Researcher: The target is a DsrE family protein: MVFAVRHTDVMLKLLGTPHQSDLVTSALRLAQALLDEGAAVQVWACGDATALTCAAFGDSKPVNVAERTVDHPSTGTVIRELLTAYPDRLDWYVCRFCCAERGRSEQISEVVKRPPSQFWQHVRATDKVVAMGVC

The starting antibody Fv is: VH: QVQLVQSGAEVKKPGASVKVSCKAFGYTFIDSGIHWVRQAPGQGLEWVGWIDPKSGVTNYAQKFQGRVTMTRDTSISTAYMELSRLRSDDTAVYYCARNLNPRNALDIWGQGTMVTVSS VL: DIQMTQSPSSVSASVGDRVTIACRASESVYEDLNWYQQRPGKAPQLLIYAADKLYSGVPSRFSGSGSGTDFTLTINSLQPEDFATYYCQQSYVGLTTFGGGTKLEIK

Computed backbone of the complex, before any changes:
Amino acid sequence: MVFAVRHTDVMLKLLGTPHQSDLVTSALRLAQALLDEGAAVQVWACGDATALTCAAFGDSKPVNVAERTVDHPSTGTVIRELLTAYPDRLDWYVCRFCCAERGRSEQISEVVKRPPSQFWQHVRATDKVVAMGVC
Amino acid sequence: QVQLVQSGAEVKKPGASVKVSCKAFGYTFIDSGIHWVRQAPGQGLEWVGWIDPKSGVTNYAQKFQGRVTMTRDTSISTAYMELSRLRSDDTAVYYCARNLNPRNALDIWGQGTMVTVSS
Amino acid sequence: DIQMTQSPSSVSASVGDRVTIACRASESVYEDLNWYQQRPGKAPQLLIYAADKLYSGVPSRFSGSGSGTDFTLTINSLQPEDFATYYCQQSYVGLTTFGGGTKLEIK
């Protein structure tokens, strides 16, 4: 059993490329909507979704999210702001091995790297899992 | 302003039970886990267990399994640890501590409760 | 269980010294390693979490480093209030475990 994984109402499991603006936009909108309703939310980012919170270039916008002009905040900045605004009800996890495989081991300090062997225990700590991926 | 306040010292005989309380102030009680950690006189820190106040789910160190019960009352923002079948080597200061989500460090500690078990 | 070994068990130092304390895990805990200070008669206080992240309100003379199995707490320019016992703790999996402690004494 994963020690001290706090209970959440919803897990958003993200899988896919940061270049898919609909995936990123939908995930962030749903997270915000859930938080606005008072839900506790955790995010588990796998695969290329680990790029969203990469610290080395965390202020860079994914192309699909940032088709608008320079005044849009980067995806990483938006995620950091959400985590700062909802420290009590939003947790963001990234797959440790996906990060290592893709050279993204430097993640922003607000997210936590977890090995995939802990995924089941995170699922057990949440009421609902909503998987969102690139088709 | 964020603090955990524990119940007072207890003196017990072997075979008895003790229930220590831990009241949270200055934050939303159900949002962070509560750990219990003990320290025998002159010794190091020993983890006893943890409770998620929101769900009530618990996890105990193996050496305490079957003797410890952790509960909470969310209406008064209070966690409890009850240890039964006390023996002299249970003499220790018992701390409650708040889980720092999501890293699971222990960021806010109660003042400690001395539990003395003597014949 | 993951065993945490601290060294040295005690160290004597003077105000102004630079002190390092080591913590070794029996298997990889990645960066899930935390450091605590305990002054005599007081509860422990969090100093460093996630191996190298300074907790709010902790003086910048404290720093942590390491990953995997080998970790170090460093105190730059030791102050009188730093004479205490220091503990490491892994928070990676299952049952969290503490090191045996390192007592820092005034020379």

Modeller: All structures and binding outcomes here are computed predictions, not measurements.

Researcher: Numbering each chain sequentially, the first step combines heavy-chain D31H and N104Y with light-chain D32Y. The old residues meet target Arg6 and Asp88, Ala4, and Arg114, respectively. Is this a downgrade?

Modeller: No, essentially a lateral move in predicted binding. Heavy-chain Tyr104 and light-chain Tyr32 hydrogen-bond to the target backbone, perhaps offsetting the lost salt bridge to target Arg114. The start remains the running best.

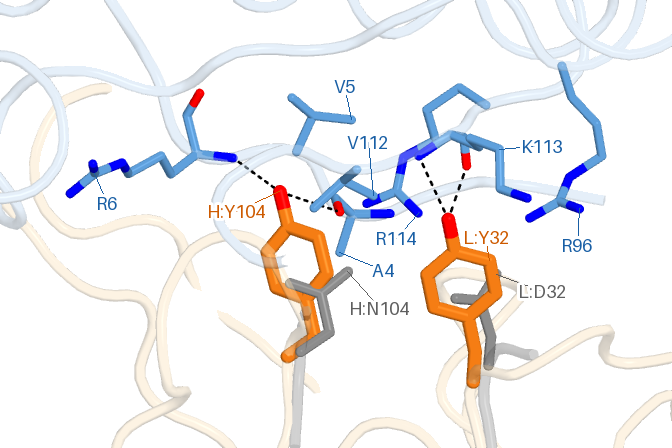
Heavy-chain N104Y and light-chain D32Y near target Ala4 and Arg114, with old side chains gray, new ones orange and target residues blue. Each close-up shows one of several predicted models, with close polar atoms joined by dashes; the discussion ignores those that don't recur across predictions.

Researcher: Should I prioritize heavy-chain H35N, D52I and R103K? His35 grazes target Ala4, Asp52 bonds to target His7's backbone, and Arg103 to the backbone of target Ser109 and Val111.

Modeller: No, predicted binding falls sharply. No reliable bound arrangement emerges, so disruption of those hydrogen bonds is only a possible cause.

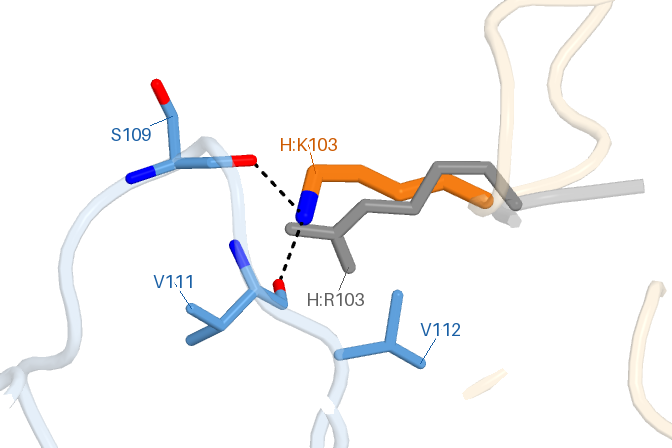
Heavy-chain R103K with target Ser109, Val111 and Val112.

Researcher: Light-chain Thr96 rests against target Phe3. Is T96Y a gain or a loss?

Modeller: A predicted gain, and it becomes the running best. The tyrosine contacts target Ala4 and hydrogen-bonds to its backbone, which the shorter threonine probably cannot reach.

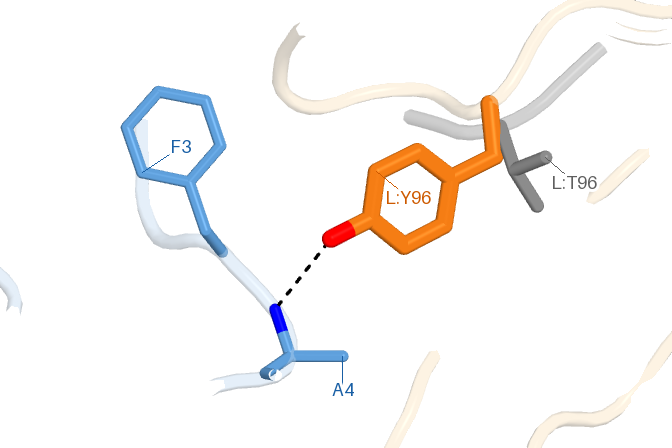
Light-chain T96Y with target Phe3 and Ala4.

Researcher: Do light-chain Y30E, E31D and V93I increase affinity? Tyr30 touches target Arg96, Glu31 pairs with that arginine, and Val93 touches target Met1 and Phe3.

Modeller: No, modelled affinity is about unchanged. Light-chain Glu30 forms salt bridges with target Arg96 and Lys113, while light-chain Asp31 loses steady contact and Ile93 keeps valine's partners. The charge pairing seems merely to relocate.

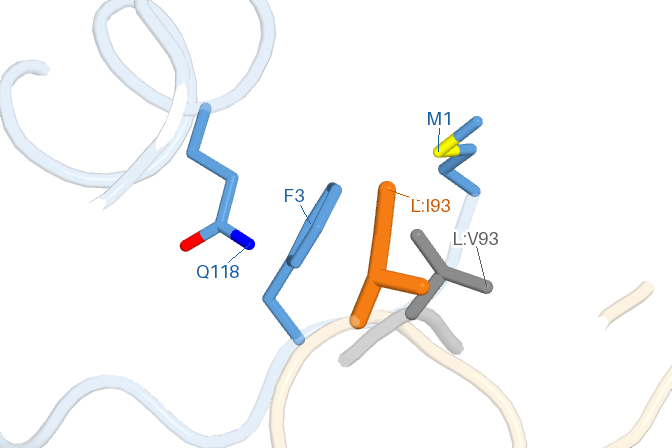
Light-chain V93I with target Met1 and Phe3.

Researcher: Heavy-chain Ser55 lies against target His7. Does S55K give better affinity than the running best?

Modeller: No, about equal predicted affinity. Lysine keeps that contact and adds a salt bridge to target Asp127, which may only repay the cost of shedding water and ordering a flexible side chain.

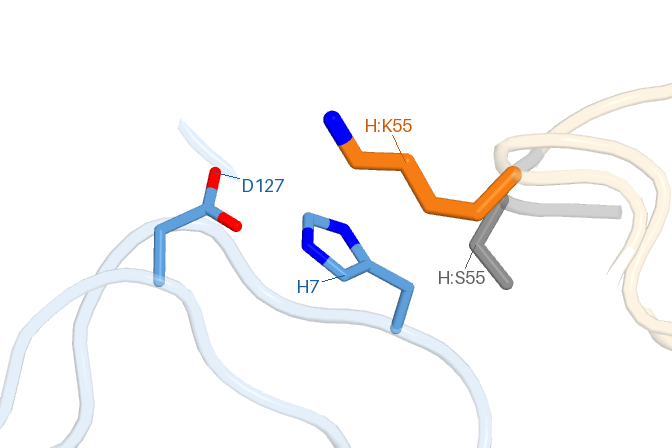
Heavy-chain S55K with target His7 and Asp127.

Researcher: Heavy-chain Pro102, in CDR-H3, touches target Asp91, Tyr93 and Val112, and its backbone bonds to target Arg114. How would P102I change the interaction?

Modeller: It is predicted to strengthen it, and the edit is carried forward. Isoleucine keeps those contacts and reaches target Arg6, suggesting fuller packing. Elsewhere, light-chain Glu31 gains a salt bridge to target Lys113, while heavy-chain Lys54 loses its bridge to target Asp9.

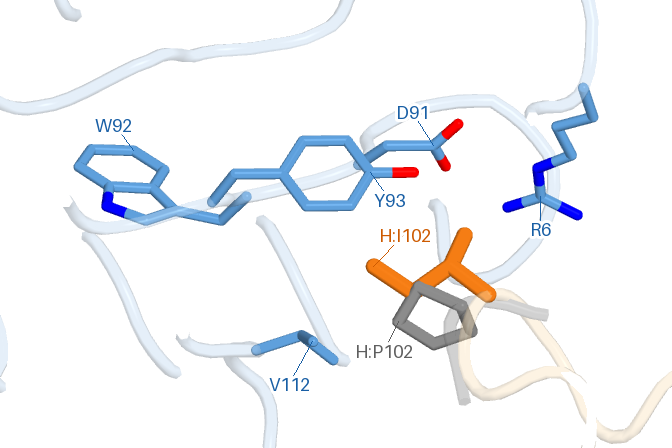
Heavy-chain P102I with target Arg6, Asp91, Tyr93 and Val112.

Researcher: Take heavy-chain I102P and R103H with light-chain E31D. Position 102 has the contacts just described, Arg103 holds the target backbone at Ser109 and Val111, and Glu31 pairs with target Arg96 and Lys113. Is this a downgrade?

Modeller: Yes, a large predicted downgrade. The aspartate keeps the salt bridges, but proline loses target Arg6 and Asp91, and histidine misses target Val111. A looser CDR-H3 grip is plausible, though no single edit can be blamed.

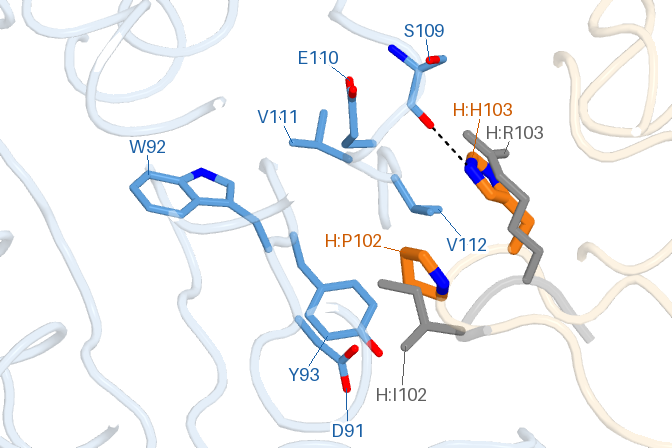
Heavy-chain I102P and R103H with target Tyr93, Ser109 and Val111.

Researcher: Should I prioritize light-chain Y30D, Y92K and V93L? The current side chains lean on target Arg96, Pro115, and Met1 and Phe3, respectively.

Modeller: No, expected binding drops steeply. Light-chain Asp30 gains a salt bridge to target Arg96 and the leucine retains valine's contacts, but light-chain Lys92 leaves target Pro115. Losing ring-against-proline packing may matter, though this step does not isolate it.

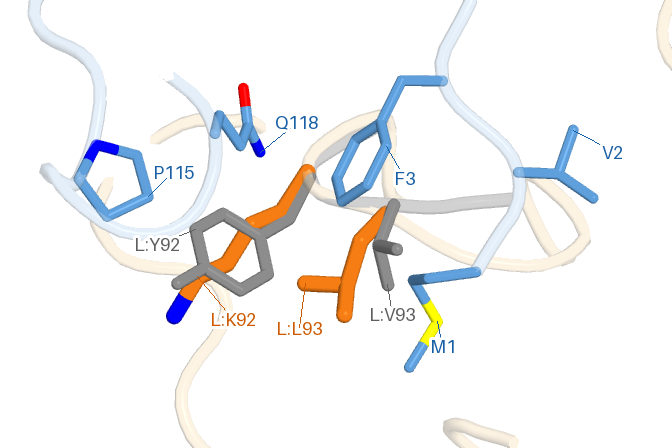
Light-chain Y92K and V93L with target Met1, Phe3 and Pro115.

Researcher: Light-chain Gly94, in CDR-L3, shares a backbone hydrogen bond with target Val2. Is G94R a gain or a loss?

Modeller: A predicted loss. Arginine touches target Met1, but the backbone bond disappears, as does heavy-chain Asn104's bond to target Ala4. A long, charged side chain probably suits this nonpolar stretch poorly.

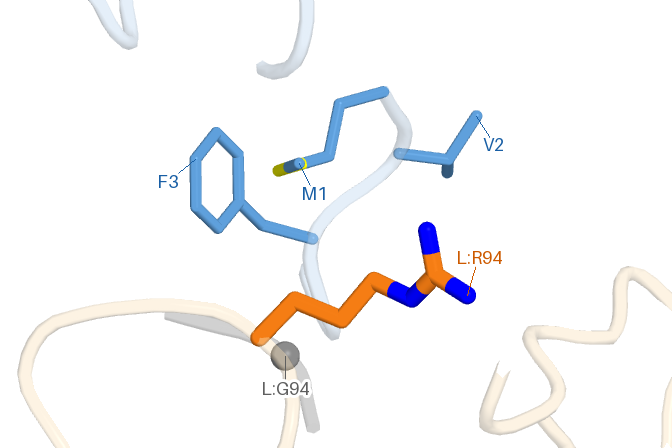
Light-chain G94R with target Met1, Val2 and Phe3.

Researcher: Do heavy-chain W50Y and I102Y with light-chain V93F increase affinity? Trp50 covers target Ala4 through Arg6, Ile102 meets target Arg6 and the Tyr93 patch, and Val93 touches target Met1 and Phe3.

Modeller: No, they reduce modelled affinity. Heavy-chain Tyr102 bonds to the backbone of target Trp92 and Glu110 but loses target Arg6. Heavy-chain Tyr50 retains only target Ala4, and light-chain Phe93 only target Met1. Lost packing may outweigh the added hydrogen bonds.

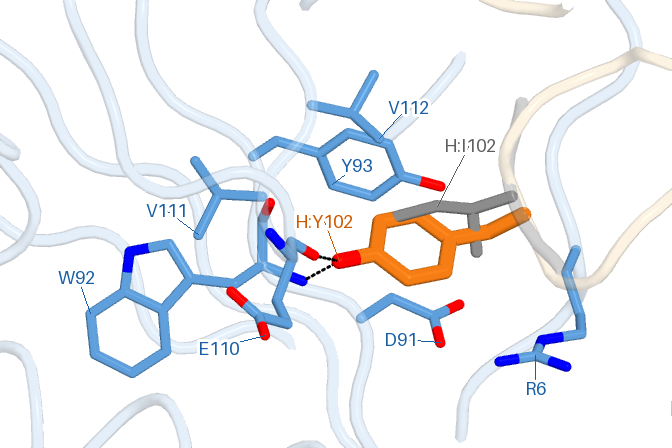
Heavy-chain I102Y with target Arg6, Trp92, Tyr93 and Glu110.

Researcher: Heavy-chain Asp31 sits against the similarly charged target Asp88, and its backbone bonds to target Arg6. Does D31F give better affinity than the running best?

Modeller: No, computed affinity is about equal, so the edit is set aside. Phenylalanine keeps the bond and lies against target Asp88 and Arg89. The charge repulsion apparently costs little.

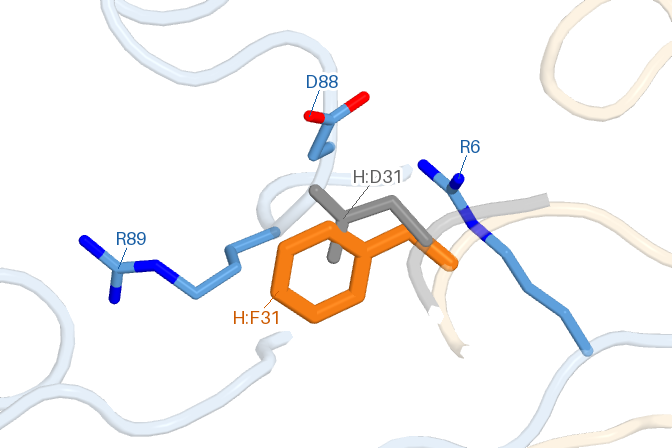
Heavy-chain D31F with target Arg6, Asp88 and Arg89.

Researcher: Heavy-chain Asp31 and Asn101 hydrogen-bond to target Arg6, and heavy-chain Asn104 to target Ala4's backbone. How would D31W, N101V and N104M change the interaction?

Modeller: They are predicted to weaken it greatly. Tryptophan adds contact with target Ala40 and Arg89, but the asparagines' bonds vanish, and heavy-chain Ile102 lets go of target Arg6 and Arg114. The nonpolar replacements may unseat CDR-H3.

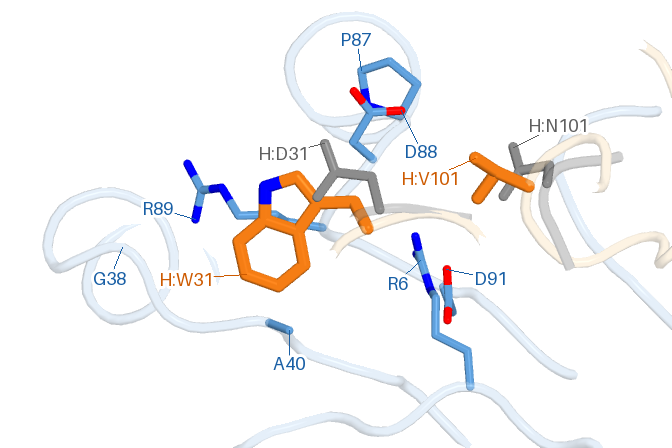
Heavy-chain D31W and N101V with target Arg6, Ala40, Pro87 and Asp88.

Researcher: Light-chain Tyr92 rests on target Pro115, with a backbone bond to target Gln118. Is Y92F a downgrade?

Modeller: No, the prediction is essentially level. Phenylalanine preserves both interactions, suggesting the hydroxyl is dispensable. The running best keeps tyrosine.

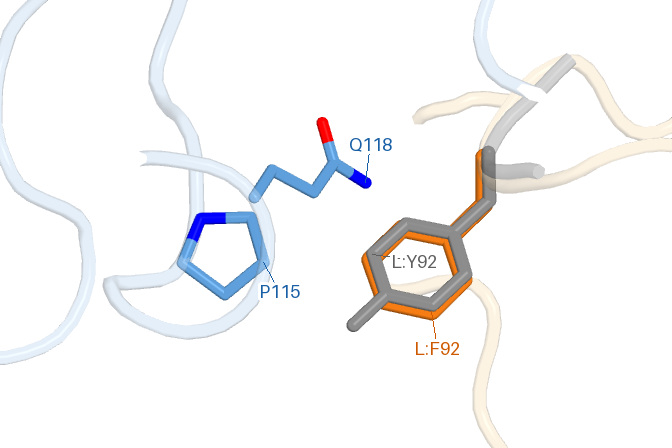
Light-chain Y92F with target Pro115 and Gln118.

Researcher: Should I prioritize heavy-chain D31F and I102P with light-chain G94L? Asp31 meets target Arg6 and Asp88, Ile102 meets target Arg6, Arg114 and the Tyr93 patch, and Gly94 bonds to target Val2.

Modeller: Yes, predicted binding rises, making this the running best. Light-chain Leu94 keeps the backbone bond and nestles against target Val2, Phe3 and Ala4. Heavy-chain Phe31 touches target Ala40, Asp88 and Arg89, while the proline gives up target Arg6 and Arg114. Since D31F alone is neutral and I102P reverses an earlier gain, leucine's nonpolar packing is a plausible explanation, but the result belongs to the combination.

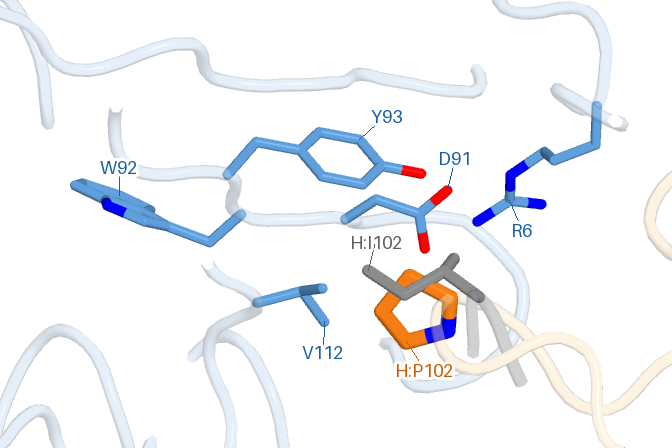
Heavy-chain I102P with target Arg6, Asp91, Tyr93 and Val112.

Researcher: Which design is best overall?

Modeller: The one carrying heavy-chain D31F and light-chain G94L and T96Y, with heavy-chain Pro102 restored. It is predicted to bind far better than the start: VH: QVQLVQSGAEVKKPGASVKVSCKAFGYTFIFSGIHWVRQAPGQGLEWVGWIDPKSGVTNYAQKFQGRVTMTRDTSISTAYMELSRLRSDDTAVYYCARNLNPRNALDIWGQGTMVTVSS VL: DIQMTQSPSSVSASVGDRVTIACRASESVYEDLNWYQQRPGKAPQLLIYAADKLYSGVPSRFSGSGSGTDFTLTINSLQPEDFATYYCQQSYVLLYTFGGGTKLEIK

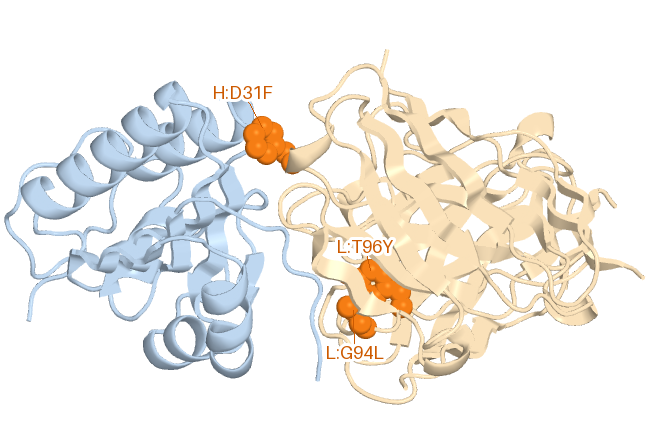
The final complex, with the target pale blue, the binder pale orange and side chains that differ from the start as orange spheres.

Researcher: What does this target want from a binder?

Modeller: The predictions favor nonpolar packing and backbone hydrogen bonds along the target's N-terminal stretch. Light-chain Tyr96 has direct support, and light-chain Leu94 and heavy-chain Trp50 cover that stretch in the best design. Against target Tyr93 and Val112, heavy-chain position 102 suits an aliphatic residue: isoleucine wins in isolation, though the best combination has proline. Light-chain position 92 accepts tyrosine or phenylalanine.

They also favor keeping heavy-chain Asp52, Asn101, Arg103 and Asn104, although that evidence comes from combined edits, along with light-chain acidic residues facing target Arg96 and Arg114. They argue against arginine at light-chain position 94, against stripping CDR-H3 of its polar side chains, and against counting on extra salt bridges alone.